# Side-chain swaps in a minibinder for a histidine-containing phosphotransfer protein

The target is a histidine-containing phosphotransfer protein from commelinids.

Target sequence: SSTRKRHPNRPPRPAGAGGRLSPVRRLPAGHLDEQFRQVEDLQDEASPNFVEEVVVVFFKDSGRLISNLEQALEKYPRDFNRWDAYMQQLKGSCSSIGASRMKNECMSFRDNCGQRSVEGCMGSLQKLKREHAILRQKLESYFQLLRQVGPAGAATRPAM

Starting binder sequence: SDEEDEEILEVALEFVPDPEAFKNLSPKQKKRLARFSKFIADQIKALGSEEAFERRAELVKNNHRGVFKSDEAIEEFVRKLL

Backbone model:
């Protein structure tokens, strides 16, 4: 054809929709890491609510896992293997969206299960619940901001 | 990886209404579907429950329904990735 070529030496394009409003850029280190940016990259015009849908499902799952663990702590005292199984699931879910502070507290809880330290497990759980609440508040604020500007507003400069 | 992406796309061919049209989608469209599907499968594997599967299959239905033959085909596709 008469066309010369299609971008053989173009520099890499920036990742998808993650702009300065992205919580990866706005949050202190570890609340969300680059895995969350990969989740954001999966959203496009055909899937305009994907990131919010993923986050909603994450908090439904994480909330239920924490609740089940708390019930297990009471019902099955010192059953560290049972407690650890819930944390293994929660750690995996945290990794999948880049929730690194929560993931680290899951790892701490699991280390305390291996040490058979009830006190250590309880401490890690309280830190995990704090990180869970913080992340929930920050992501709810982020999605509320996005709804105020809408998809058309998100494609133009936000009001910052 | 590109190799994982191609494996996922090969599995998807069983579940699309027109495999030749599917093969002719742009590289960008195919890469996005493969990465989306891998993300979904990895979450289900990490959680390990039927409830986790149902919630993630619904994400695929909400975001890629038009790619596949049916909602049932989406569920079968996701199960094959596990």
């Amino acid at each position: 054809s008469s066309t010369r070529k299609r971008h053989p030496n173009r520099p890499p394009r920036p990742a998808g929709a993650g702009g300065r409003l992205s919580p990866v850029r706005r949050l202190p280190a570890g609340h969300l890491d680059e895995q969350f940016r990969q989740v954001e990259d999966l959203q496009d015009e055909a899937s305009p609510n994907f990131v919010e849908e993923v986050v909603v499902v994450f908090f439904k799952d994480s909330g239920r896992l924490i609740s089940n663990l708390e019930q297990a702590l009471e019902k099955y005292p010192r059953d560290f293997n049972r407690w650890d199984a819930y944390m293994q699931q929660l750690k995996g879910s945290c990794s999948s969206i880049g929730a690194s502070r929560m993931k680290n507290e899951c790892m701490s809880f699991r280390d305390n299960c291996g040490q058979r330290s009830v006190e250590g497990c309880m401490g890690s759980l309280q830190k995990l619940k704090r990180e869970h609440a913080i992340l929930r508040q920050k992501l709810e604020s982020y999605f509320q901001l996005l709804r105020q500007v809408g998809p058309a507003g998100a494609a133009t400069r936000p009001a910052m | 990886s590109d190799e994982e992406d191609e494996e996922i796309l090969e599995v998807a061919l069983e579940f699309v209404p027109d495999p030749e049209a599917f093969k002719n989608l742009s590289p960008k469209q195919k890469k996005r579907l493969a990465r989306f599907s891998k993300f979904i499968a990895d979450q289900i594997k990490a959680l390990g429950s039927e409830e986790a599967f149902e919630r993630r299959a619904e994400l695929v239905k909400n975001n890629h329904r038009g790619v596949f033959k049916s909602d049932e085909a989406i569920e079968e596709f996701v199960r094959k990735l596990l």

Every structure and binding effect described here comes from computation, not from measurement.

## 1. Asn63Gln

For the Asn63Gln variant, predicted affinity falls sharply relative to the parent, meaning the best design so far, here the starting binder. Asn63, on binder helix 4, rests against the target's Ser47 and Phe50 and hydrogen-bonds to its Glu53. Glutamine keeps that bond but leaves Ser47, which bonds to binder Arg32 instead. The extra methylene may make the amide too long for this spot, and the swap is dropped.

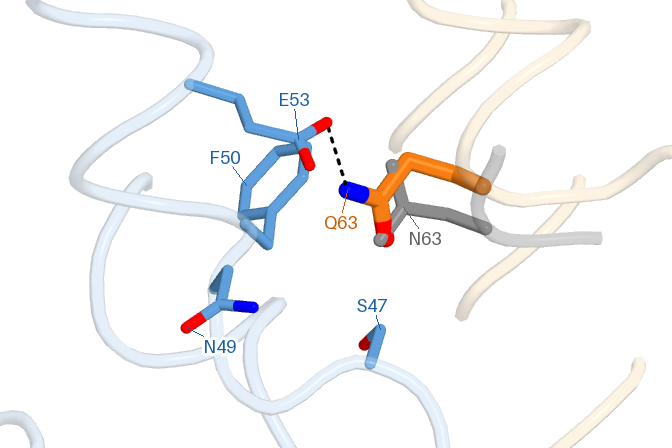
Asn63Gln, with the old side chain in gray, the new one in orange, and target Ser47, Asn49, Phe50 and Glu53 in blue. Dashes in these pictures mark polar contacts in a single prediction; the text counts only contacts that most of the models share.

## 2. Asn62Arg

Asn62Arg against the parent is predicted to be about equivalent. Asn62, on helix 4, only grazes target Glu53, whereas arginine forms a salt bridge with it. The attraction may be offset by the cost of desolvating charges and ordering a long side chain. The parent keeps Asn62.

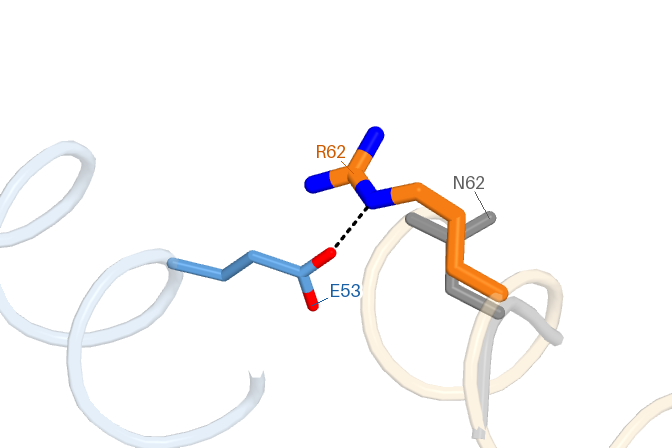
Asn62Arg beside target Glu53.

## 3. Gln43Met

The Gln43Met variant is expected to lose affinity. Gln43, on binder helix 3, lies against target Ser96 and hydrogen-bonds to it. Methionine has a similar reach but no amide, and hardly meets the serine, suggesting that the polar tip matters. Gln43 stays.

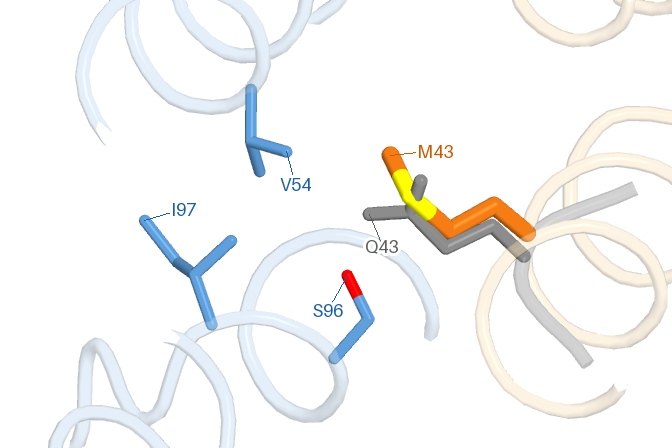
Gln43Met with target Val54, Ser96 and Ile97.

## 4. Arg32Tyr/Leu59Thr

Versus the parent, Arg32Tyr/Leu59Thr is predicted to bind far worse. On helix 3, Tyr32 trades a salt bridge with target Asp44 for packing and a backbone hydrogen bond at target Leu42. On helix 4, Thr59 touches target Phe50 instead of Glu53. The binder shifts, and its Asn63 loses hold of target Ser47 and Glu53. Neither swap can be blamed alone, and neither is kept.

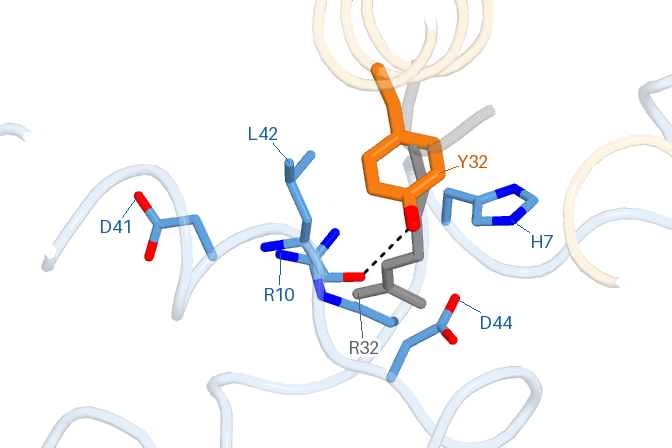
Arg32Tyr near target Asp41, Leu42 and Asp44.

## 5. Asn63His

For Asn63His, the computed verdict is an impaired binder. Histidine preserves the contacts with target Ser47, Phe50 and Glu53 and even adds a hydrogen bond to Ser47, so the contacts do not explain the loss. Taken with glutamine, it hints that the site prefers the compact asparagine, which remains.

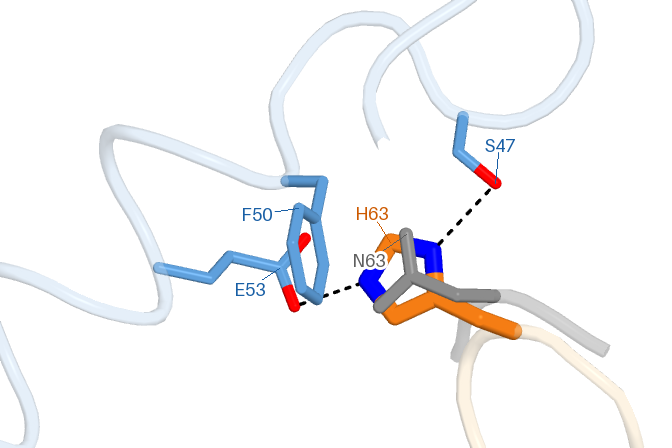
Asn63His among target Ser47, Phe50 and Glu53.

## 6. Arg32Glu

With Arg32Glu, modelled affinity falls below the parent's. The salt bridge and packing with target Asp44 disappear, and a negative charge now sits near that aspartate. Turning attraction into repulsion is the likely cost, and Arg32 is retained.

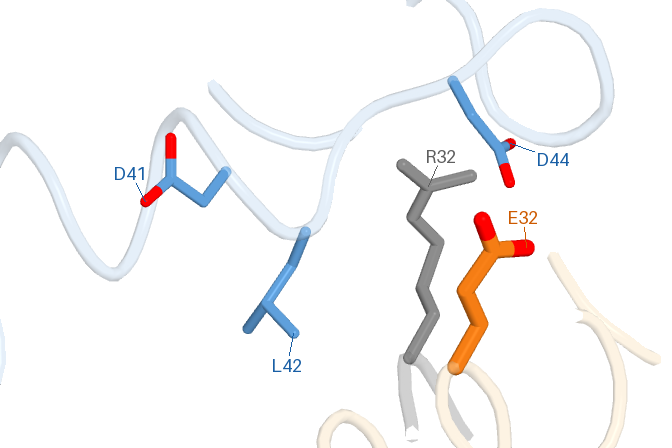
Arg32Glu with target Asp41, Leu42 and Asp44.

## 7. Leu59Ala

Leu59Ala against the parent comes out far weaker in the prediction. Leucine leans on target Glu53, while alanine makes no lasting contact. The binder settles differently: its Lys28 and Lys31 reach target Asp41 and Leu42, but its Phe39 comes away from target Val39 and Leu42. Position 59 seems to need some bulk to seat the wider interface. The parent stands.

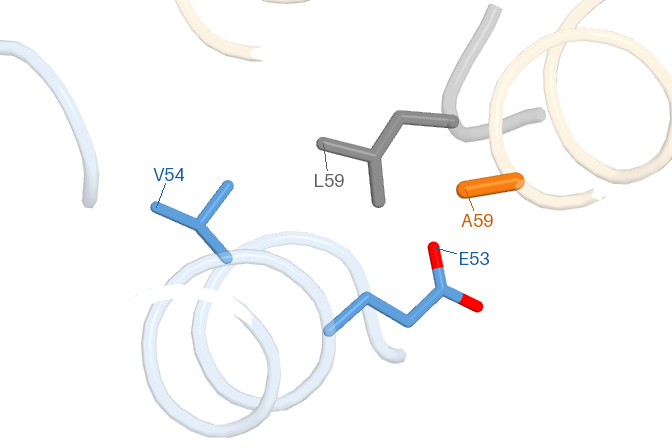
Leu59Ala opposite target Glu53 and Val54.

## 8. Arg32Lys/Leu59Phe

The Arg32Lys/Leu59Phe variant is expected to lose a great deal of affinity. Lys32 keeps the salt bridge to target Asp44 but not the packing, while Phe59 spreads across target Phe50, Glu53, Val54 and Val57. Broader contact evidently guarantees nothing. The ring may be too bulky, or lysine a poor substitute, but the pair cannot separate these causes. Both swaps are discarded.

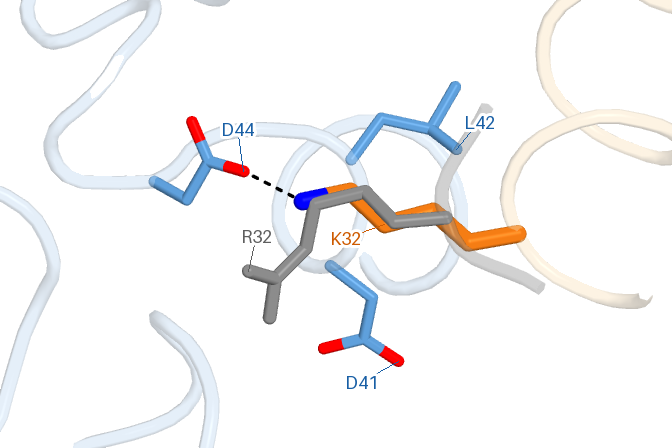
Arg32Lys beside target Asp41, Leu42 and Asp44.

## 9. Arg56Lys

The predicted verdict on Arg56Lys is a severely impaired binder. From helix 4, either side chain lies against target Val57 and forms a salt bridge with target Asp61, so the contacts leave the drop unexplained. Arginine's flat guanidinium group may meet the carboxylate with better geometry. Arg56 stays.

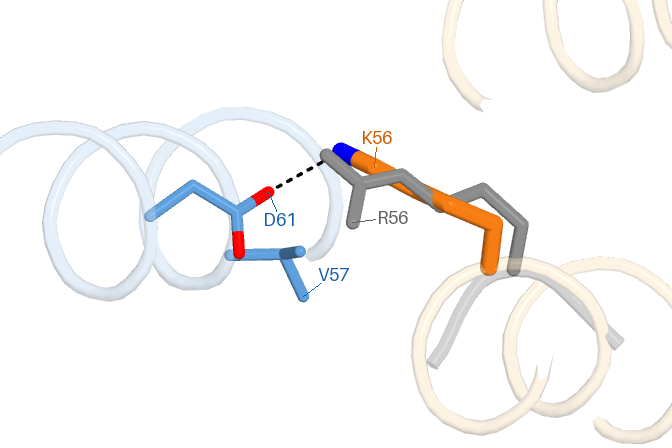
Arg56Lys with target Val57 and Asp61.

## 10. Leu59Ile

Versus the parent, Leu59Ile is predicted to bind far better. Where leucine rests only on target Glu53, isoleucine also meets Phe50, Val54 and Val57, a hydrophobic patch on a target helix. The two side chains are isomers, which points to shape: branching nearer the backbone probably fits this patch without the bulk of phenylalanine. This variant becomes the parent.

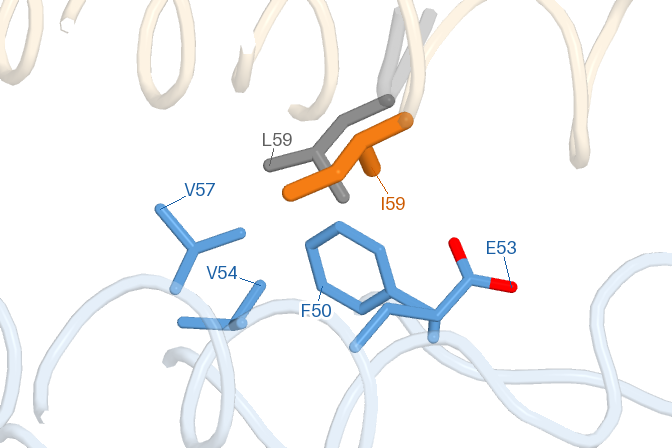
Leu59Ile against target Phe50, Glu53, Val54 and Val57.

## 11. Gln43Leu

For Gln43Leu, computed affinity falls steeply relative to the new parent. Leucine cannot make the hydrogen bond to target Ser96 and sits against Ser93 instead. Nearby packing rearranges, with binder Phe39 exchanging target Leu42 for Ile97 and binder Ile59 losing target Glu53. As with methionine, the missing amide is a plausible cause. The swap is dropped.

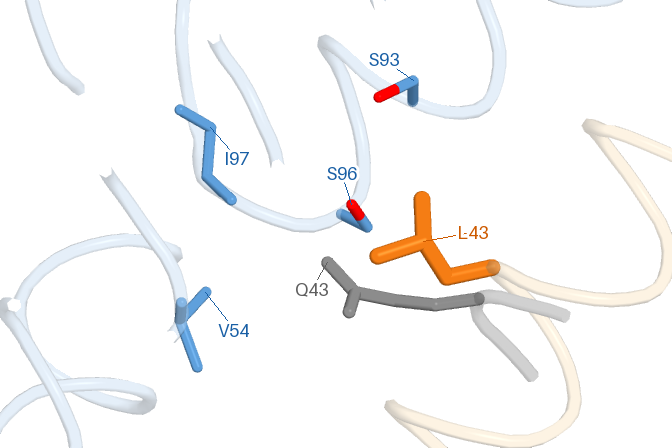
Gln43Leu among target Val54, Ser93, Ser96 and Ile97.

## 12. Gln43Met/Arg55Asn

Gln43Met/Arg55Asn against the parent is modelled as weaker. Met43 gives up target Ser96 for Val54. On helix 4, Asn55 hydrogen-bonds to target Lys60 and avoids arginine's like-charge approach to target Arg64, but forfeits a salt bridge with target Asp61. Gln43Met is already unfavorable alone in the earlier parent, so the effect of Asn55 is unclear. Neither is carried forward.

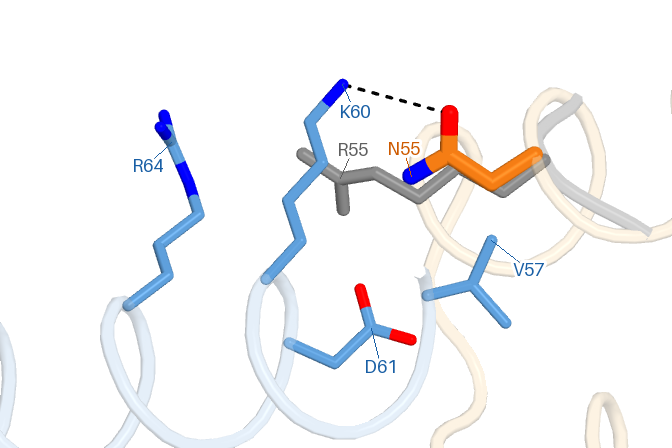
Arg55Asn with target Val57, Lys60, Asp61 and Arg64.

## 13. Arg35Val/Gln43Phe

The Arg35Val/Gln43Phe variant is expected to lose affinity. Val35, on helix 3, still touches target Leu42 but lacks arginine's hydrogen bond to target Gln38. Phe43 nestles among target Val54, Phe58, Ser96 and Ile97, without bonding to the serine. The added packing may not repay the lost hydrogen bonds, though contacts change elsewhere too. The parent is unchanged.

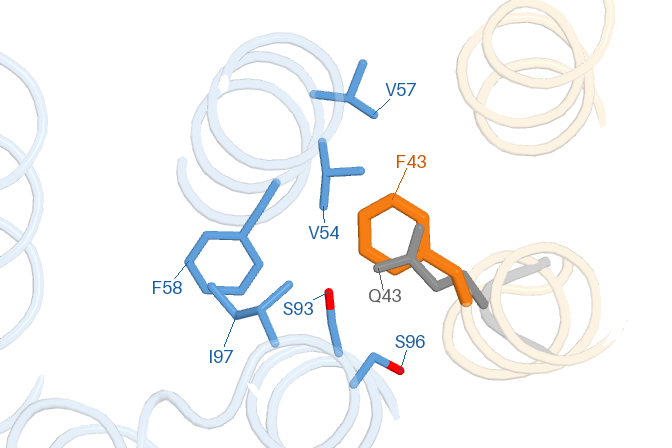
Gln43Phe near target Val54, Phe58, Ser96 and Ile97.

## 14. Ile59Thr

Compared with the parent, Ile59Thr is predicted to bind worse. Threonine branches like isoleucine but is smaller and polar, and of the target's hydrophobic patch it merely brushes Val57. Binder Gln43, Arg55 and Asn63 also lose packing. Branching seems insufficient without hydrophobic bulk, and Ile59 remains.

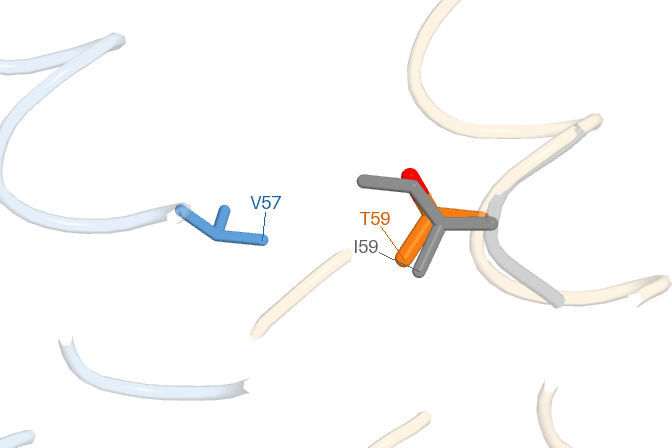
Ile59Thr near target Val57, with the old binder laid onto the new pose.

## 15. Arg32Lys/Arg35Tyr

For Arg32Lys/Arg35Tyr, the modelled verdict is an impaired binder. Lys32 keeps the salt bridge to target Asp44 and adds contacts nearby, while Tyr35 covers target Val39, Leu42, Phe50 and Ser96. The binder moves, however, and its Phe39 loses target Val39, Leu42 and Phe50. Tyrosine may be competing for the same surface, although its effect is not isolated. Both swaps are set aside.

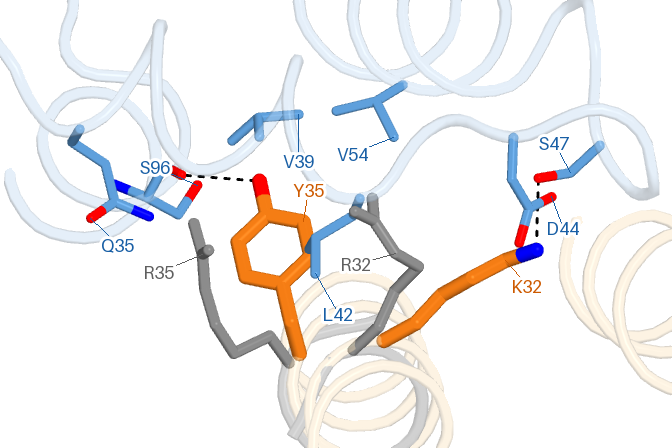
Arg32Lys/Arg35Tyr with target Val39, Leu42, Asp44, Ser47 and Ser96, the old binder overlaid on the new pose.

## 16. Phe36Gln

With Phe36Gln, predicted affinity rises above the parent's. Phe36, on helix 3, simply rests on target Phe50. Glutamine keeps that contact and adds hydrogen bonds to the target's Ser47 and Leu42 backbone, so an amide probably suits this polar edge better than a ring. Elsewhere, binder Lys28 gains a salt bridge with target Glu45 and binder Asn62 a hydrogen bond to target Glu53, while binder Asn63 leaves target Phe50. Gln36 joins Ile59 in the parent.

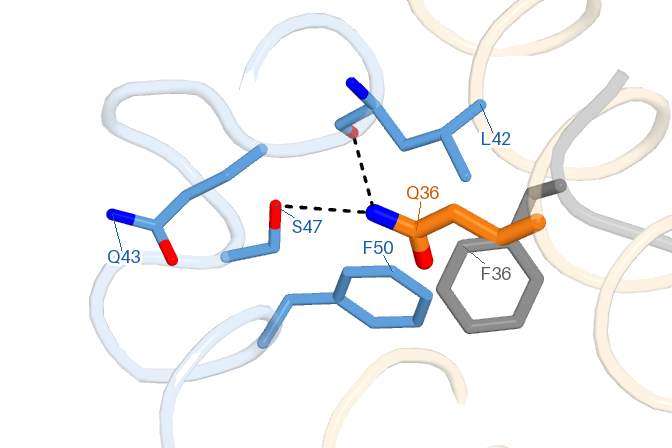
Phe36Gln beside target Leu42, Gln43, Ser47 and Phe50.

## 17. Ala41Val

Ala41Val against the parent is computed to be roughly equivalent. Although the position is on helix 3, neither side chain makes sustained contact with the target, which probably explains the indifference. Ala41 stays.

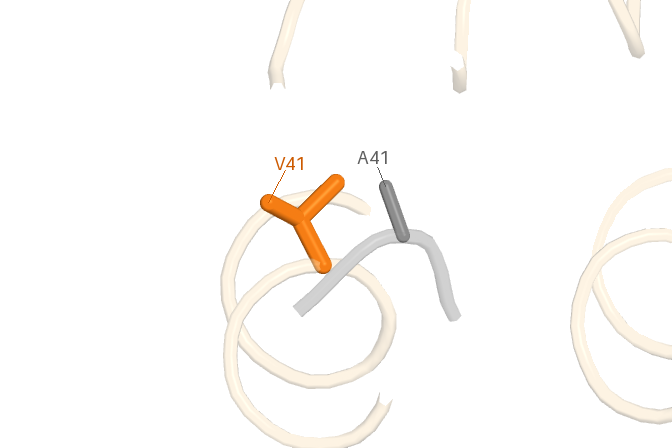
Ala41Val, with no target residue close enough to draw.

## 18. Ile40Leu/Ala46Ile

The Ile40Leu/Ala46Ile variant is expected to gain affinity. Both positions lie on helix 3. Leu40 reaches target Phe50, whereas Ile40 has no stable partner on the target. Ala46 only skims target Gln89, but Ile46 settles onto target Gly92, whose lack of a side chain leaves room for a larger neighbor. Either swap or both could supply the gain, and both are kept.

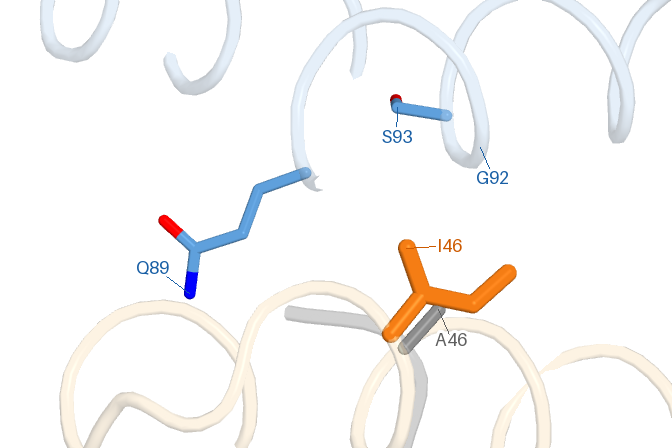
Ala46Ile with target Gln89, Gly92 and Ser93.

## What this target wants from a binder

The best design overall is Phe36Gln/Ile40Leu/Ala46Ile/Leu59Ile. It is predicted to bind far better than the start, and its interface is modelled with confidence.

Final binder sequence: SDEEDEEILEVALEFVPDPEAFKNLSPKQKKRLARQSKFLADQIKILGSEEAFERRAEIVKNNHRGVFKSDEAIEEFVRKLL

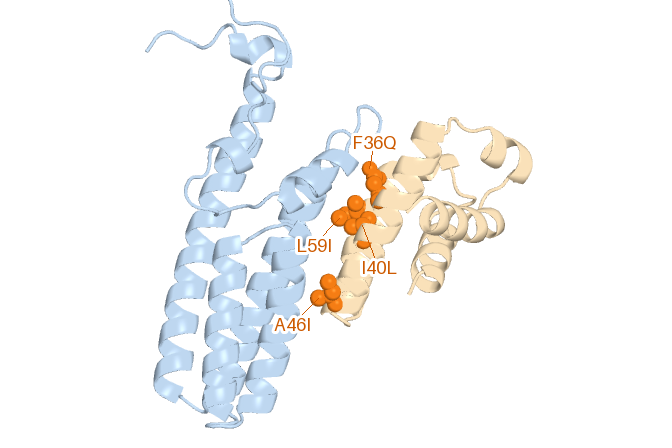
The final complex, with the target in pale blue, the binder in pale orange and side chains that differ from the start as orange spheres.

The predictions favor a closely fitted hydrophobic center built from binder helices 3 and 4. Isoleucine at 59 covers target Phe50, Val54 and Val57, while binder Phe39, never itself swapped, lies on target Val39, Leu42 and Val54. Leu40 and Ile46, favored as a pair, extend the binder's packing.

Around that center, they favor amides of the appropriate length: Gln36 for the target's Ser47 and Leu42 backbone, Gln43 for its Ser96, and Asn63 for its Glu53. The target's Asp44 and Asp61 are best met by arginines at binder positions 32 and 56, with binder Arg55 also pairing with Asp61.

The predictions argue against a small or polar residue at binder position 59, a hydrophobic one at 43, a larger one at 63, an acid at 32 and even lysine at 56. Extra contacts alone are a poor guide, especially when they cost an existing hydrogen bond or pull binder Phe39 off its patch.